How can a binder grip a largely helical surface where aromatic rings and small nonpolar side chains lie among charged groups? It has to cover the greasy parts without stranding a charge away from water. Here the target is an HPt domain-containing protein from Bacteroidota, and the binder is a nanobody. All the structures and effects on binding described below are computed predictions, not laboratory measurements.

Target: MNSGANHNHFAFSHPFNDQYINELYDNDPILIDETFGDVIREYSPMLQDVFVCYRAGDIRALRSAIHRIKPLLGYVGLTSIQSECQQFESNCERDVFPSLHDDFATLSANLTSAKALIEGEKARLEAFLNSR

Starting nanobody: QVQLQESGGGLVQAGGSLRLSCAVSGITVSDYFMYWYRQAPGKQRELVAIIFDEGNTDYADSAKGRFTISRDNTKNTVYLQMDNLKPEDTAVYYCNALNENSKYWGQGTQVTVSS

Numbering runs sequentially along each chain and follows no antibody scheme. Each mutant is built on and compared with the baseline, the best design so far.

## Mutant 1: D53S

Q: Binder D53, in CDR2, rests against target R55 and forms a salt bridge with it. What does D53S do?

A: The change is predicted to be harmful, and the baseline stays. No reliable binding pose emerges, plausibly because neutral serine cannot replace the charge pairing.

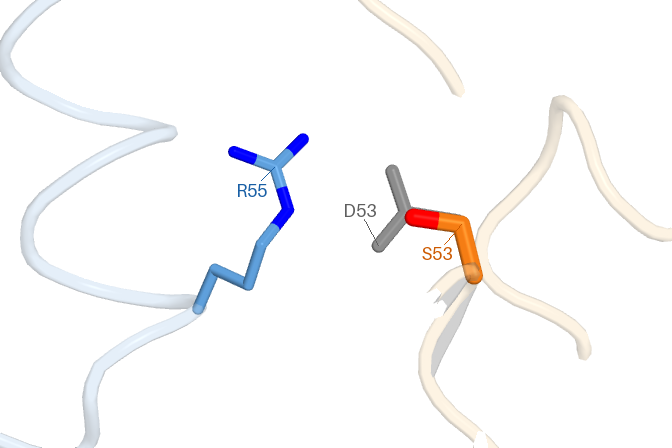
D53S overlaid on the baseline pose, with the old side chain gray, the new one orange and target R55 blue. Only one of the repeated predictions is pictured each time, with dashes for its possible hydrogen bonds; the text follows the consensus of the predictions, so the two can differ.

## Mutant 2: D53S and N99D

Q: What if D53S, at the bridge to target R55, comes with N99D in CDR3, where asparagine grazes target F51 and T112?

A: The pair is predicted to be very harmful and is dropped. The nanobody again cannot be placed with confidence. Its net charge is preserved, which suggests that where the acid sits matters.

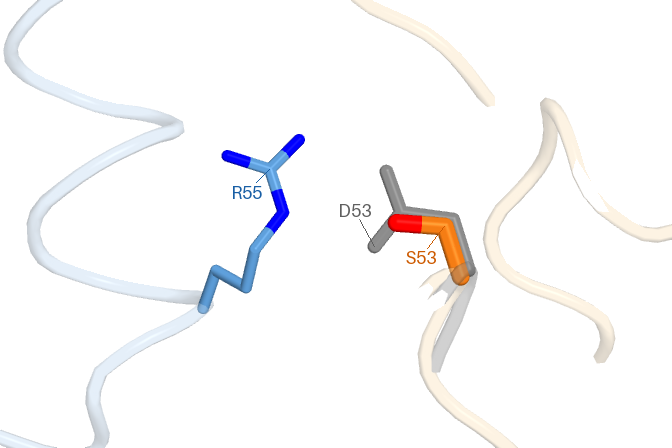
D53S from the double mutant, overlaid on the baseline pose beside target R55.

## Mutant 3: F33Y

Q: In CDR1, F33 lies against target F51, Y54 and R55. How does F33Y fare?

A: It is predicted to be harmless, but no better, so F33 stays. Tyrosine keeps target F51 and Y54 and hydrogen-bonds to the F51 backbone, but loses R55. Gain and loss may cancel.

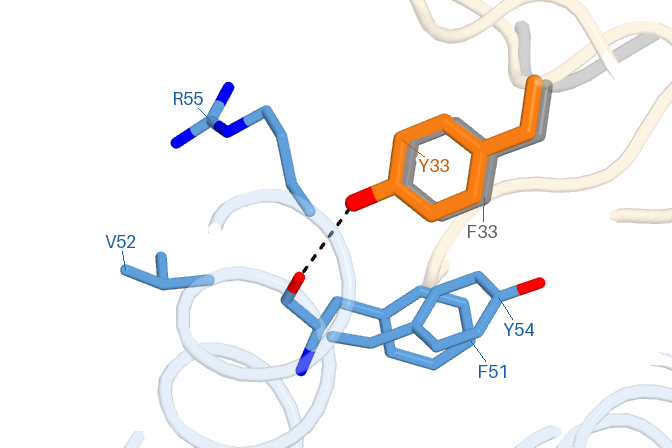
F33Y with target F51, V52, Y54 and R55.

## Mutant 4: E100I

Q: E100, in CDR3, leans on target F51. What follows from E100I?

A: This change is predicted to be helpful and enters the baseline. Isoleucine contacts target L47, Q48 and F51, while its backbone hydrogen-bonds to target T112. A branched hydrocarbon probably suits this largely nonpolar patch better than a carboxylate does.

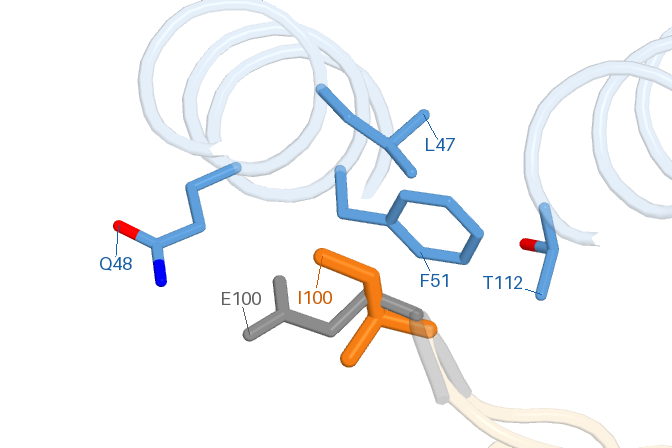
E100I with target L47, Q48, F51 and T112.

## Mutant 5: D58Q

Q: D58, in CDR2, sits against target H101 and hydrogen-bonds to it. What happens with D58Q?

A: Glutamine is predicted to be very harmful, so D58 remains. No dependable pose results. The histidine may need aspartate's shorter reach, its charge, or both.

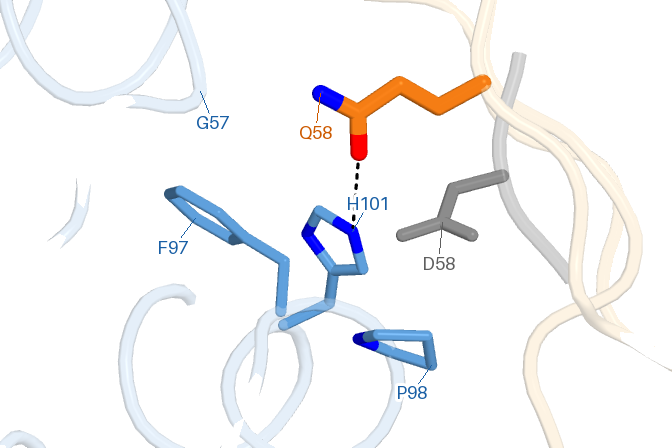
D58Q with target F97, P98 and H101.

## Mutant 6: N101D

Q: Binder N101, in CDR3, only brushes target T112. Does N101D matter?

A: Predicted to be harmless but without benefit, it is left out. Aspartate stays as peripheral as asparagine, which may explain the tolerance. Meanwhile binder L98 trades target A105 for F51.

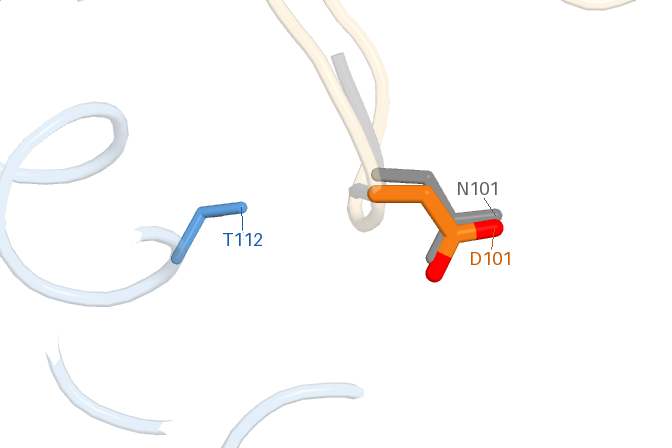
N101D with target T112.

## Mutant 7: K103R

Q: K103, in CDR3, now makes only faint contact with target A105 and A109. What does K103R do?

A: Arginine is predicted to be helpful and is carried forward. It settles against both alanines, and binder Y35 also reaches target A105. The broad guanidinium group may help cover the surface left open by these small residues.

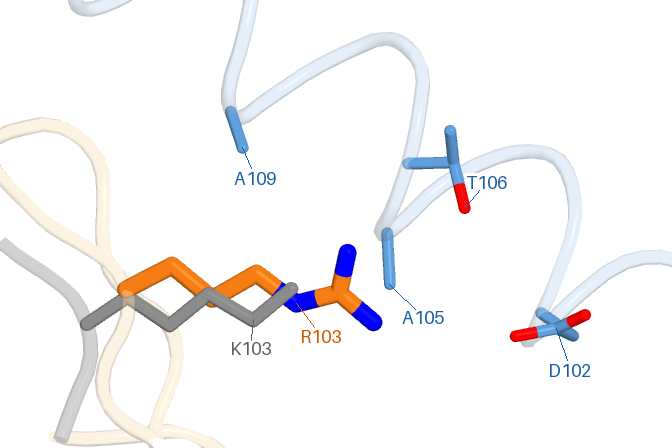
K103R with target D102, A105, T106 and A109.

## Mutant 8: I50K

Q: I50, in CDR2, presses against target H101. How does I50K compare?

A: It is predicted to be strongly harmful, and I50 stays. The pose becomes uncertain, perhaps because lysine brings a charge into a sheltered spot suited to a hydrocarbon.

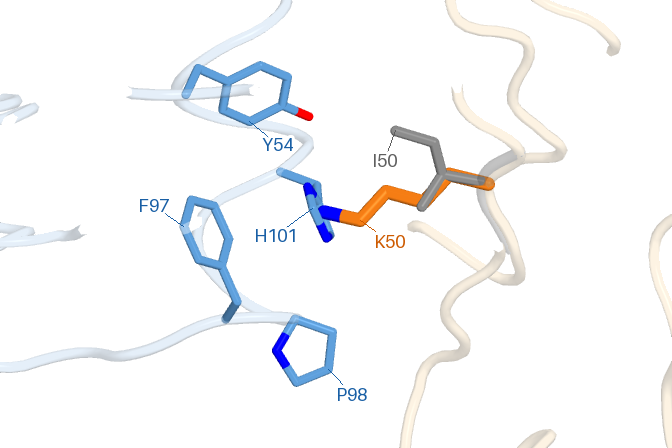
I50K overlaid on the baseline pose, with target Y54, F97, P98 and H101.

## Mutant 9: I100V

Q: Binder I100 spans target L47, Q48 and F51, with a backbone hydrogen bond to T112. What comes of I100V?

A: Shortening the side chain is predicted to be harmful, so the baseline holds. Valine keeps the backbone bond and target L47 and F51, but misses Q48. Binder Y37 also loses a hydrogen bond to target D102. Isoleucine's extra carbon seems to provide useful reach.

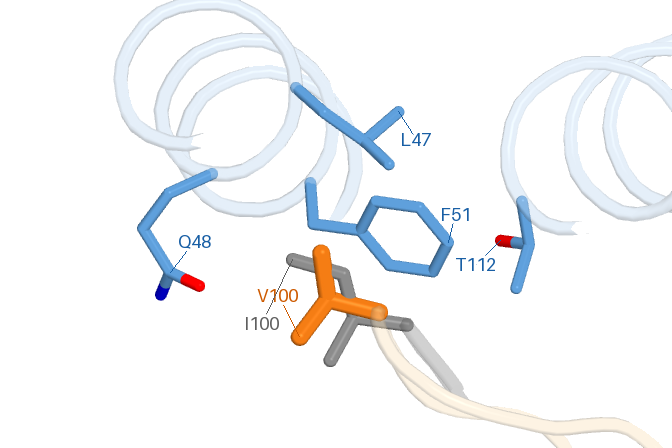
I100V with target L47, Q48, F51 and T112.

## Mutant 10: Y35F and S102G

Q: Y35, in CDR1, hydrogen-bonds to target Y54 and contacts A105, while S102, in CDR3, skims target T112. What do Y35F and S102G do together?

A: They are predicted to be very helpful, and both join the baseline. Phenylalanine gives up the hydrogen bond but keeps target A105, glycine still skims T112, and binder R103 gains a salt bridge to target D102. Removing the hydroxyl may ease burial of the ring, or glycine may let CDR3 adjust. Neither change is tested alone, so neither can take the credit.

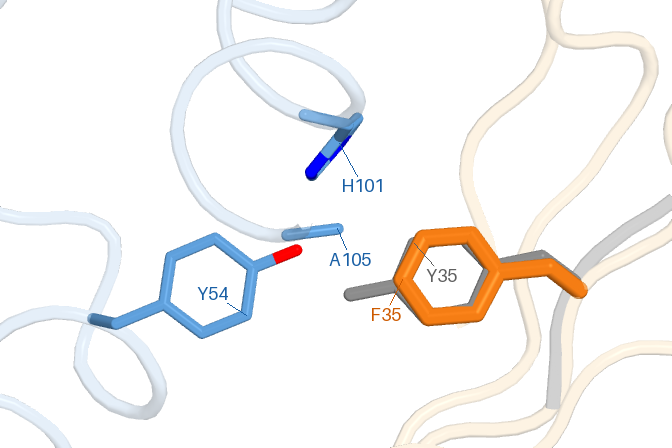
Y35F with target Y54, H101 and A105.

## Mutant 11: I100A

Q: Binder I100 still covers target L47, Q48 and F51 and bonds to T112. What about I100A?

A: Alanine is predicted to be very harmful and is not kept. It retains only target F51 and the backbone bond, and binder R103 loses its bridge to target D102. Together with valine and glutamate, this points to a need for nonpolar bulk.

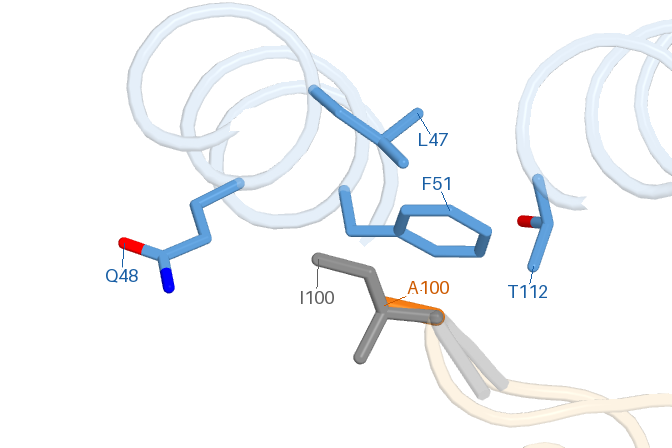
I100A with target L47, Q48, F51 and T112.

## Mutant 12: F33Y and Y59F

Q: Binder F33 meets target F51, Y54 and R55, while Y59, in CDR2, hardly reaches target P98. How do F33Y and Y59F fare together?

A: The combination is predicted to be harmful, leaving the baseline unchanged. Binder Y33 loses target R55, this time without gaining a hydrogen bond, and F59 remains marginal. That loss could be the cause, but both the second change and the baseline differ from the earlier F33Y test, so the blame is uncertain.

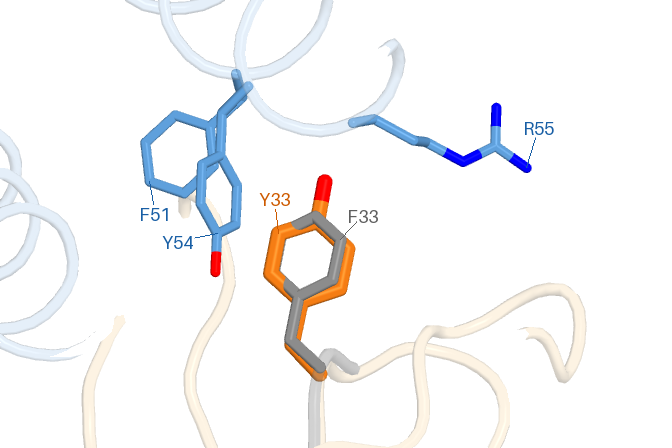
F33Y with target F51, Y54 and R55.

## Mutant 13: R103L

Q: Binder R103 pairs with target D102 and lies across A105 and A109. What is the effect of R103L?

A: Leucine is predicted to be highly harmful, so arginine stays. Only the contact with target A109 survives. Length and positive charge probably both count here, and the earlier lysine suggests that arginine's shape does too.

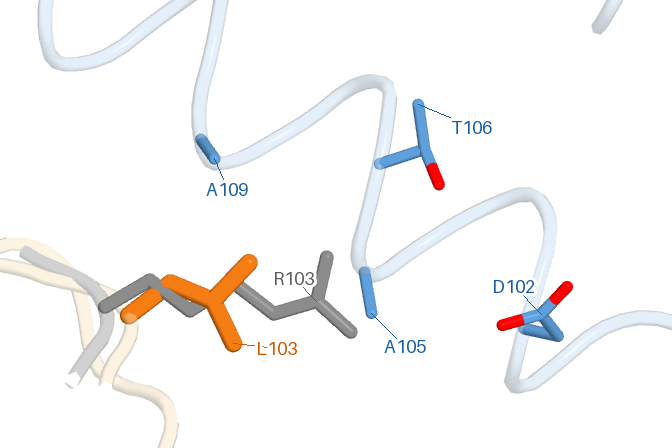
R103L with target D102, A105, T106 and A109.

## Mutant 14: L98R

Q: L98, in CDR3, nestles against target F104 and A105. What happens with L98R?

A: The change is predicted to be very harmful and is discarded. No trustworthy pose is found, but a long, charged side chain is likely a poor match for this nonpolar spot.

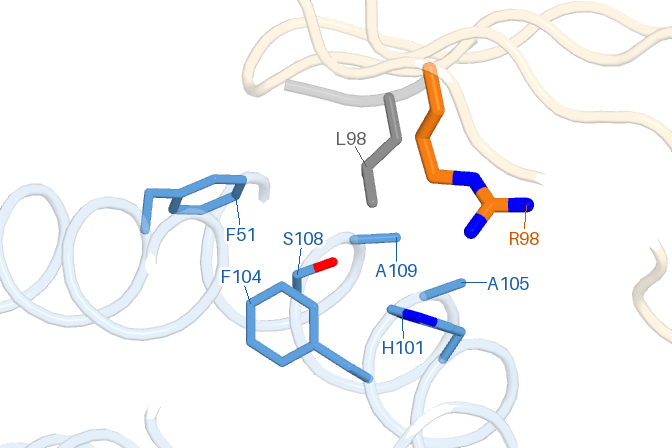
L98R with target F51, H101, F104, A105, S108 and A109.

## Mutant 15: F52Y

Q: F52, in CDR2, contacts target Y54, R55 and H101. What does F52Y bring?

A: It is predicted to be harmless, with no clear gain, so F52 stays. Tyrosine keeps target R55 and H101 but loses Y54. The contacts do not explain why that loss is tolerated.

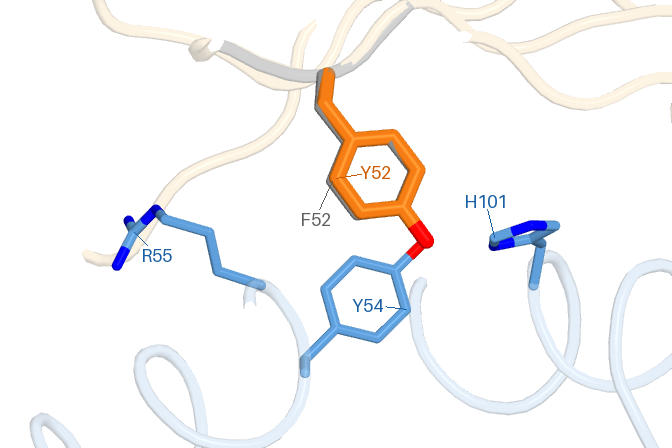
F52Y with target Y54, R55 and H101.

## What the predictions favor

The best design carries Y35F, E100I, S102G and K103R, and is predicted to be far better than the starting nanobody.

Final nanobody: QVQLQESGGGLVQAGGSLRLSCAVSGITVSDYFMFWYRQAPGKQRELVAIIFDEGNTDYADSAKGRFTISRDNTKNTVYLQMDNLKPEDTAVYYCNALNINGRYWGQGTQVTVSS

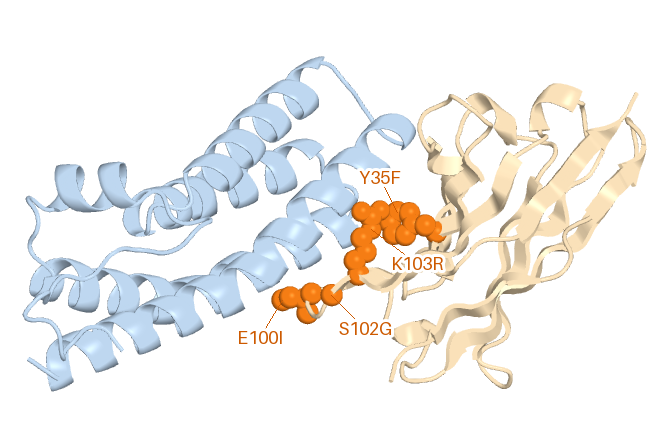
The final complex, with the target pale blue, the binder pale orange and side chains that differ from the start as orange spheres.

The predictions favor nonpolar packing supported by well-placed charges. In CDR3, that means isoleucine at 100 against target L47, Q48 and F51, leucine at 98 against target F104 and A105, and arginine at 103 crossing the target's alanines and pairing with D102. In CDR2, they favor aspartates at 53 and 58, facing target R55 and H101 respectively, and isoleucine at 50. Aromatic rings at binder 33 and 52 cover target Y54 and R55, with no advantage from tyrosine. Binder F35 and G102 are supported only as a pair.

The predictions argue against long, positively charged side chains at binder 50 or 98, a smaller or acidic residue at 100, leucine at 103, and neutral replacements for the aspartates at 53 and 58.